Side-chain edits to a minibinder for a putative ligase from Tetrasphaera

The starting design is a helical minibinder of 92 residues that rests against a putative ligase from Tetrasphaera, mainly through its third helix.

Target sequence: MPSAKQILRAERRARRRQIALARDLAADGEAMAQHLEPLLDELGIGAGDAVTAYEPIPGEPDIRPVCRVLAARGARVLVPITLASYDLDWADLADPGRTPLGLDAHAPCRLLLVPGLSVDHTGARIGQAGGCYDRSLPLADRRSPRVVILHPEEILVEPMPTDPWDQRVDGVLSAAGLAWLDTSR

Starting design: SIAEKIDRSAEPLLEQQAGRLVAFAMLEFARERLVAIAEGASVSEYSEEERELLEAGIDVFQILMEETGMLESPEGREVYAFLKRVYDALLE

Folding the sequences together gives this model.
Amino acid sequence: MPSAKQILRAERRARRRQIALARDLAADGEAMAQHLEPLLDELGIGAGDAVTAYEPIPGEPDIRPVCRVLAARGARVLVPITLASYDLDWADLADPGRTPLGLDAHAPCRLLLVPGLSVDHTGARIGQAGGCYDRSLPLADRRSPRVVILHPEEILVEPMPTDPWDQRVDGVLSAAGLAWLDTSR
Amino acid sequence: SIAEKIDRSAEPLLEQQAGRLVAFAMLEFARERLVAIAEGASVSEYSEEERELLEAGIDVFQILMEETGMLESPEGREVYAFLKRVYDALLE
Repeated sequence: MPSAKQILRAERRARRRQIALARDLAADGEAMAQHLEPLLDELGIGAGDAVTAYEPIPGEPDIRPVCRVLAARGARVLVPITLASYDLDWADLADPGRTPLGLDAHAPCRLLLVPGLSVDHTGARIGQAGGCYDRSLPLADRRSPRVVILHPEEILVEPMPTDPWDQRVDGVLSAAGLAWLDTSR
Repeated sequence: SIAEKIDRSAEPLLEQQAGRLVAFAMLEFARERLVAIAEGASVSEYSEEERELLEAGIDVFQILMEETGMLESPEGREVYAFLKRVYDALLE
């Protein structure tokens, strides 16, 4: 029998297909990059800093303009390598060979941009599969914001089911803007 | 065979995704498993993690079929329907 999370994940993927077909993903990506700039200024992101991101898959919000802004500021952009164990290794986006940097390479990152399928107002996030980010996020600097990248329609009003090991995010970035979440729940 | 049709649908999509390493890997993983299932493998033989990856890969495959117009042909529709049957079976 599928779990409540499996059912929810499948429903969110189906909805994402509809959302992605109806949206201009390229324009959304440029909007997200613009919306992120004030946070990058506040954090002072530039040369010598690192930020996690990821390579978008079809249907996901197009994070690539965000990655370009980060690179233009001189930051390293780290992207995940999913291992058979479902741990995440990391690689430099600028390295076409994707040389693994280590499971904790993201530890000094000043900002963690993470994928997902939805988020609620408390920062509970549903990911694609495997709990990979839930295992990896605790290894990163606890002071650095965790921001999930979603379509505006994927932000839920009602709390989602969670497990004790689930890692919450601090904010959500979408084509509609950057919003901070109430994670005290 | 449906296996051959799956490969014919996947090949141009894989070529299209060659510069997007994550999407390429997901599509290739899904293609391999879907062909095996079309040839008699059962989804019950896969671990929970493998089934979750296959769900995500089928989702990518279907999106790309829609975006590239493959559903305009009977063969594309047949492959798409097979993908949906496997996806539904993974949720049972």

Along binder helix 3, Glu52, Glu55 and Asp59 form salt bridges with Arg9, Arg13 and Arg17 on a target helix. Binder Glu49 and Leu53 lie against Tyr86 on a target strand, while Val60, Ile63 and Leu64 cover Pro58 in a target loop. Binder helix 2 meets the neighbouring Ile57, and helix 4 reaches target Ala10. All structures and effects on binding here are computed, so treat them as plausible estimates rather than measurements.

1. Should we worry that E52Y+V60A might spoil binding? Result: Yes, binding is predicted to worsen. Binder Glu52 pairs with target Arg9 and hydrogen-bonds to the Gly130 backbone, while binder Val60 rests on Pro58. The variant cannot be placed reliably, so its contacts are unknown. Losing the charge or shrinking the valine could each be responsible. The starting design remains the current lead.

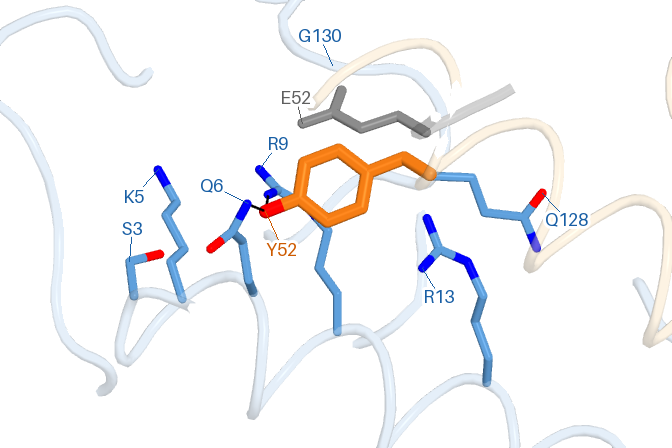
E52Y is shown near target Arg9, Arg13 and Gly130, with the old side chain gray, the new one orange and target residues blue. Dashes in these pictures mark polar contacts in a single prediction; the text goes by what most predictions agree on, which may be fewer bonds.

2. How would R20N+L53H change the interaction? Result: It is predicted to strengthen it. Arg20, in a binder loop, sits near the like charge of target Arg64, whereas neutral Asn20 hydrogen-bonds to the target's Pro56 backbone. Binder His53 keeps leucine's contact with Tyr86 and also reaches Ala129. Less repulsion and broader packing may both help, but this step cannot separate them. Both edits carry forward.

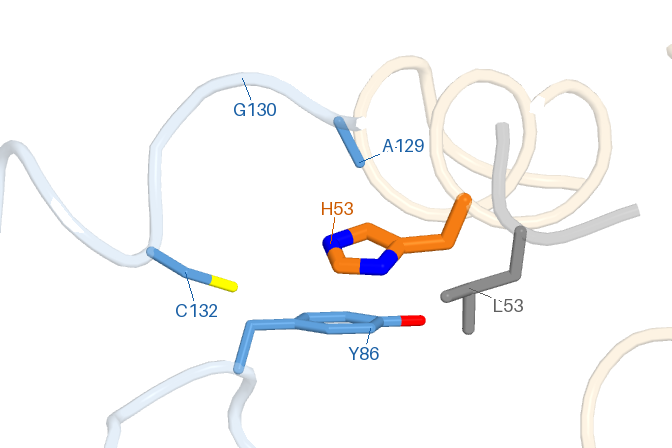
L53H is shown with target Tyr86, Ala129, Gly130 and Cys132.

3. Does E49M+D59Y make this a weaker binder? Result: No, a stronger one is predicted. Binder Met49 stays against target Tyr86 but gives up glutamate's salt bridge to Arg135. Binder Tyr59 trades a salt bridge with Arg17 for packing along both Arg13 and Arg17, whose long side chains can support an aromatic ring. Added nonpolar contact may outweigh the lost charge pairs. Both edits join the current lead.

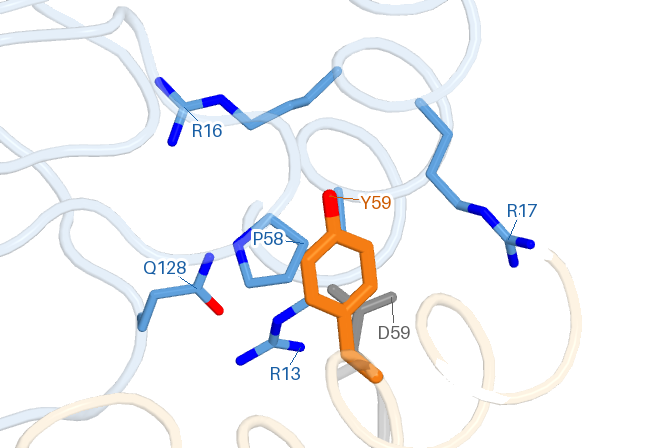
D59Y is shown with target Arg13, Arg17, Pro58 and Gln128.

4. Is the reversal M49E a cause for concern? Result: Yes, binding is expected to weaken. Binder Glu49 touches target Tyr86, as methionine does, and regains the salt bridge to Arg135, yet fares worse. A flexible, nonpolar chain probably suits this aromatic neighbour better than a charge does. Met49 stays.

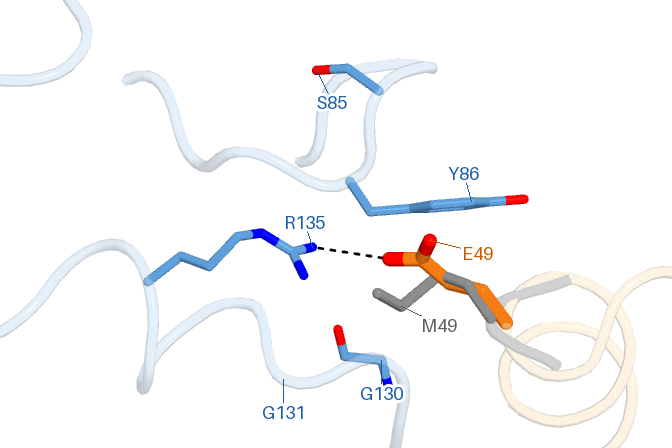
M49E is shown with target Tyr86, Gly131 and Arg135.

5. What would Y59Q do to the interaction? Result: It is predicted to weaken it greatly. Binder Tyr59 lies along target Arg13 and Arg17, but with glutamine no dependable bound arrangement emerges. Glutamine offers neither a broad ring nor a negative charge to those arginines, which may explain the loss. The current lead keeps Tyr59.

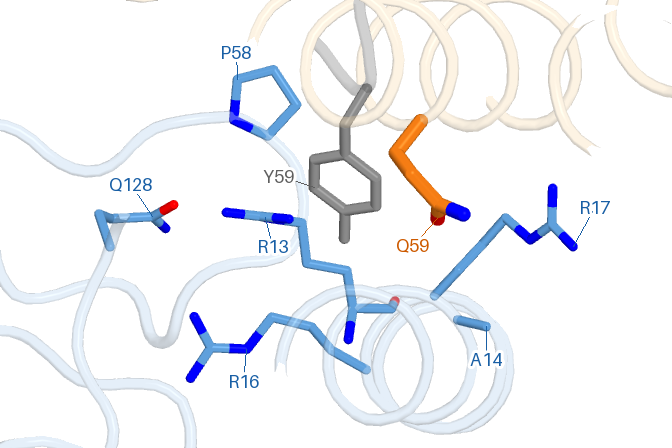
Y59Q is shown with target Arg13, Arg16, Arg17 and Pro58.

6. Does M49Y weaken binding? Result: Yes, predicted binding is far weaker. Binder Met49 fits against target Tyr86, whereas the tyrosine variant has no trustworthy placement. A rigid ring may fit poorly where methionine can bend, although there are no new contacts to confirm this. Met49 is retained.

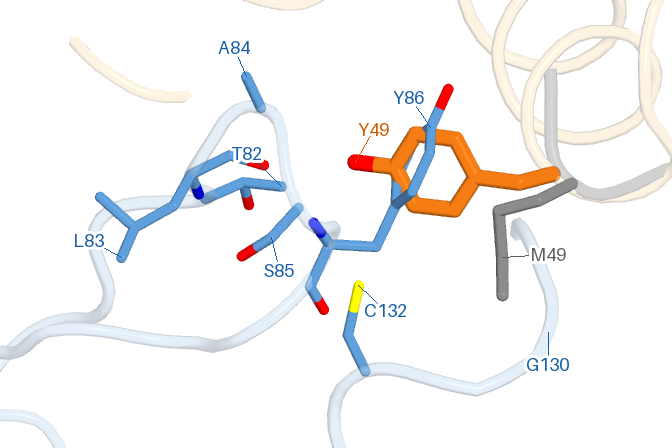
M49Y is laid onto the earlier design's pose, near target Ser85, Tyr86 and Gly130.

7. Should we fear that E52K will damage binding? Result: Yes, it is predicted to worsen sharply. Binder Glu52 links target Arg9 with the loop at Ala129 and Gly130, and how the lysine variant sits is uncertain. Lysine would put a positive charge beside Arg9 and cannot accept a hydrogen bond, so it probably disrupts both sides of that link. Glu52 stays.

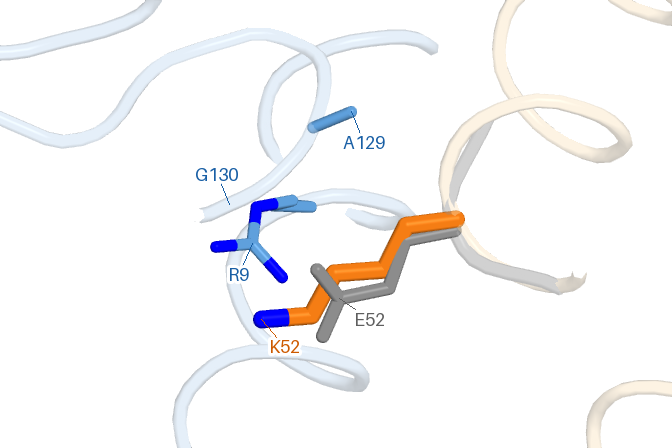
E52K is laid onto the earlier design's pose, near target Arg9, Ala129 and Gly130.

8. How would V22L+A56M affect the interaction? Result: It would weaken it greatly, by prediction. On binder helix 2, Leu22 touches target Ile57 as valine does. On helix 3, Met56 keeps alanine's contact with Gln128 and also reaches Ile57. Meanwhile, binder Met26 loses Ile57, and binder Tyr87 loses its hydrogen bond to Arg13. Crowding around Ile57 is plausible, though neither edit can be blamed alone. Both are dropped.

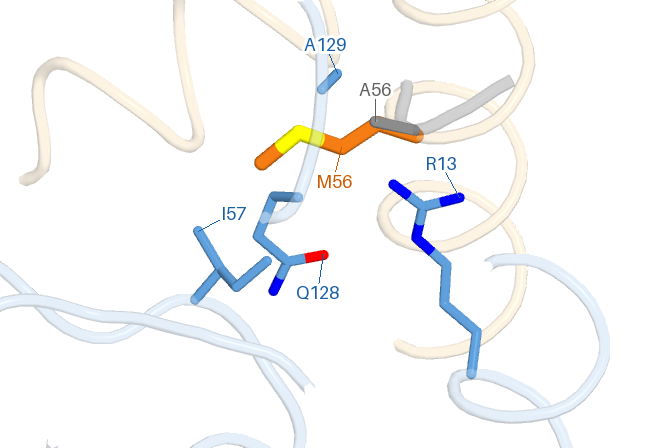
A56M is shown with target Arg13, Ile57, Gln128 and Ala129.

9. Does V22T loosen the binder's hold? Result: No, the computed hold is stronger. Binder Thr22 rests against target Ile57 just as valine does. Threonine has a similar shape, with a hydroxyl replacing a methyl, but the contacts do not explain the gain. Thr22 enters the current lead.

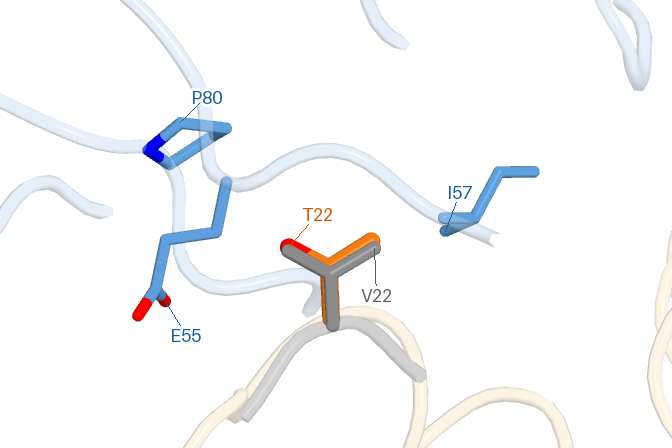
V22T is shown with target Glu55, Ile57 and Pro80.

10. Is there reason to worry about A23V+M26L? Result: Yes, binding is predicted to be much worse. On binder helix 2, Val23 presses against target Ile57, which alanine only grazes, while Leu26 gives up most of methionine's contact with it. Binder Thr22 also loses Ile57, and Leu21 loses its backbone hydrogen bond to target Glu55. Together the edits may shift the helix against this loop. Neither is kept.

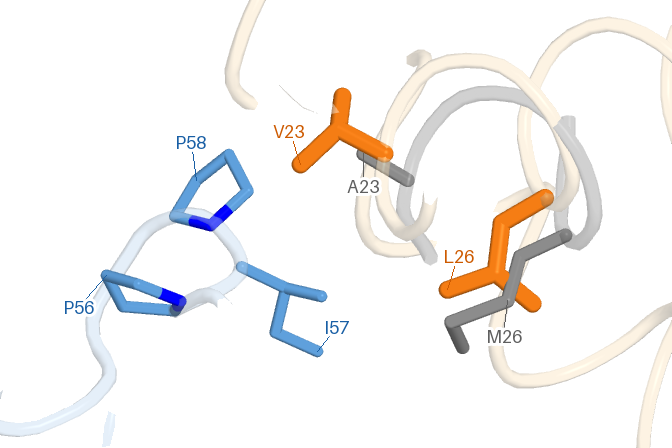
A23V+M26L is shown with target Pro56, Ile57 and Pro58.

11. How would V60L alter binding? Result: It is expected to strengthen it. Binder Val60 touches target Ile57 in the current lead, whereas the longer Leu60 meets Pro58. Elsewhere, binder Leu21 reaches Ile81, His53 hydrogen-bonds to the Gly130 backbone, and Tyr59 meets Gln128. Leucine against the nonpolar proline ring may seat the whole interface better. The edit carries forward.

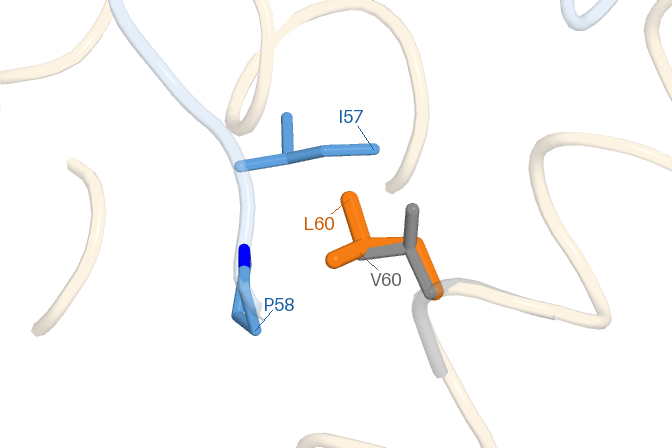
V60L is shown with target Ile57 and Pro58.

12. With Leu60 in place, does Y59Q make a weaker binder? Result: Yes, a weaker one is predicted. Binder Gln59 touches target Arg13 and hydrogen-bonds to its backbone, but loses tyrosine's packing with Arg17 and Gln128. The new bond apparently cannot replace that broader coverage. Tyr59 stays.

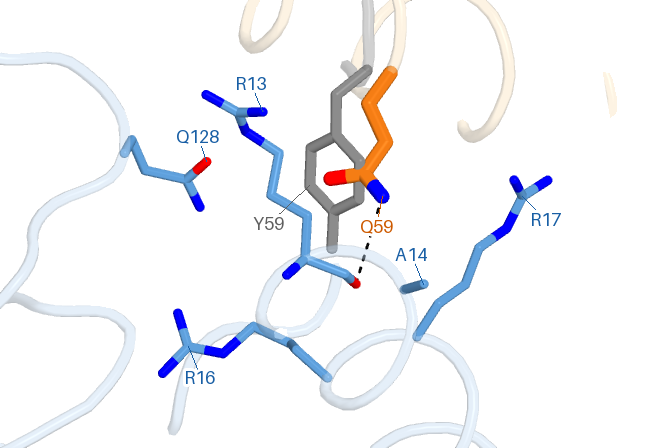
Y59Q is shown with target Arg13, Arg17 and Gln128.

13. Should Y59D make us uneasy about binding? Result: No, predicted binding seems about the same. Binder Asp59 loses the ring's packing with target Arg17 and Gln128 but still touches Arg13, and it forms a salt bridge and a backbone hydrogen bond with Arg17. Charge pairing appears to substitute for aromatic packing, which cautions against crediting tyrosine for step 3. The current lead is unchanged.

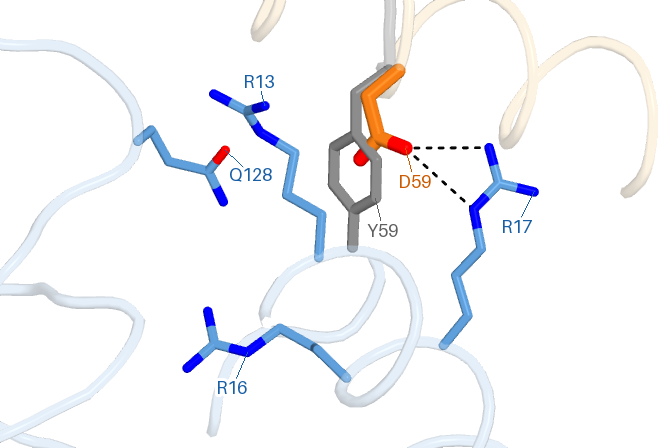
Y59D is shown with target Arg13, Arg16, Arg17 and Gln128.

14. How would L90A change the interaction? Result: Little or no change is predicted. Leu90, on binder helix 4, hydrogen-bonds through its backbone to target Gln6, while Ala90 only brushes that residue. Neither this bond nor the leucine side chain seems to matter much. The current lead keeps Leu90.

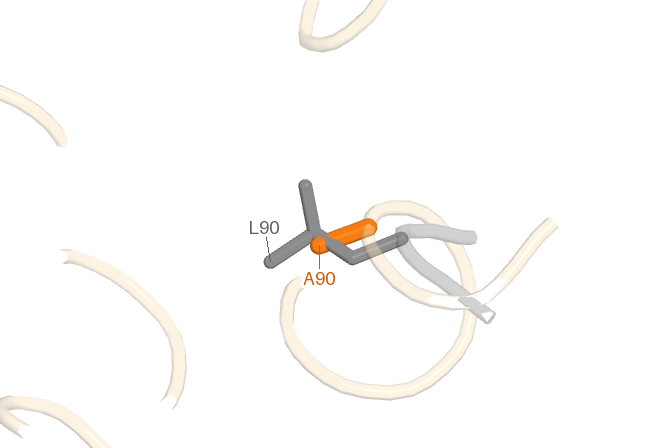
L90A is shown with no target residue close enough to be drawn.

15. Does M49Y+E52D make this a weaker binder? Result: Yes, modelled binding is weaker. Binder Tyr49 keeps methionine's contacts with target Tyr86 and Gly131, and Asp52 keeps glutamate's with Arg9, Ala129 and Gly130, so the contacts leave the loss unexplained. Step 6 casts suspicion on tyrosine, but aspartate's shorter reach may also matter. Neither edit is adopted.

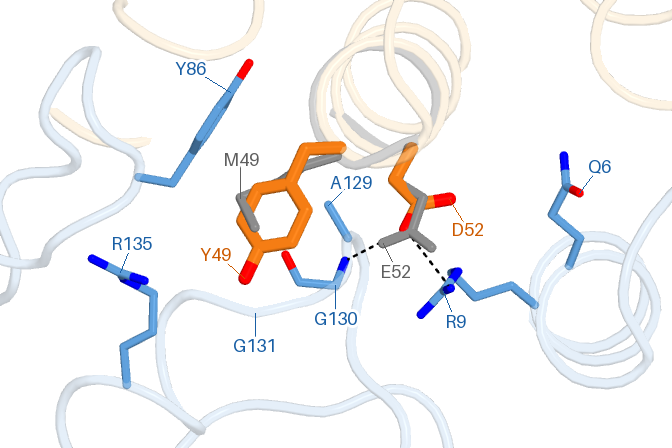
M49Y+E52D is shown with target Arg9, Tyr86, Ala129, Gly130 and Gly131.

The best design overall comes from step 11. It carries R20N+V22T+E49M+L53H+D59Y+V60L, has a confidently modelled interface, and is predicted to bind far better than the start.

Final design: SIAEKIDRSAEPLLEQQAGNLTAFAMLEFARERLVAIAEGASVSEYSEMEREHLEAGIYLFQILMEETGMLESPEGREVYAFLKRVYDALLE

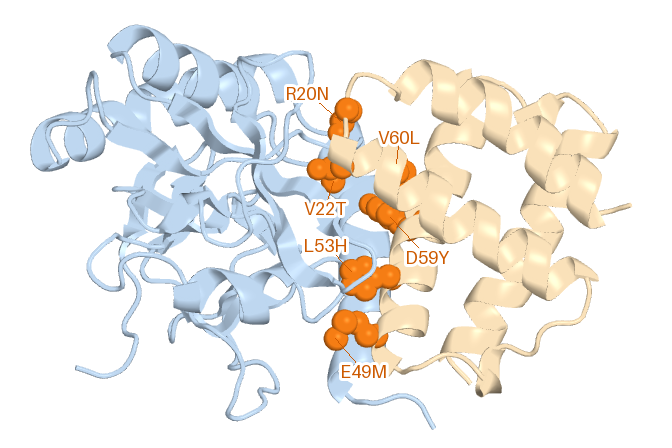
The whole final complex is shown with the target pale blue, the binder pale orange and side chains that differ from the start as orange spheres.

The predictions favor a binder whose third helix meets the target's arginines with acidic or aromatic side chains. Binder Glu52 pairs with Arg9, and position 59 takes either tyrosine or aspartate against Arg13 and Arg17. Binder Glu55 and Glu66 add salt bridges, though neither is tested by an edit. The same helix does best with flexible, nonpolar Met49 against target Tyr86 and with Leu60 against Pro58. Binder His53, beside Tyr86 and Ala129, and neutral Asn20, beside Pro56, are favored as a pair. Around target Ile57, the preferred binder combination is Thr22 and Met26 with small alanines at 23 and 56.

On the binder, the predictions argue against lysine at 52, glutamine at 59, glutamate or tyrosine at 49, and paired edits that add bulk at 22, 23 or 56, next to the target's Ile57.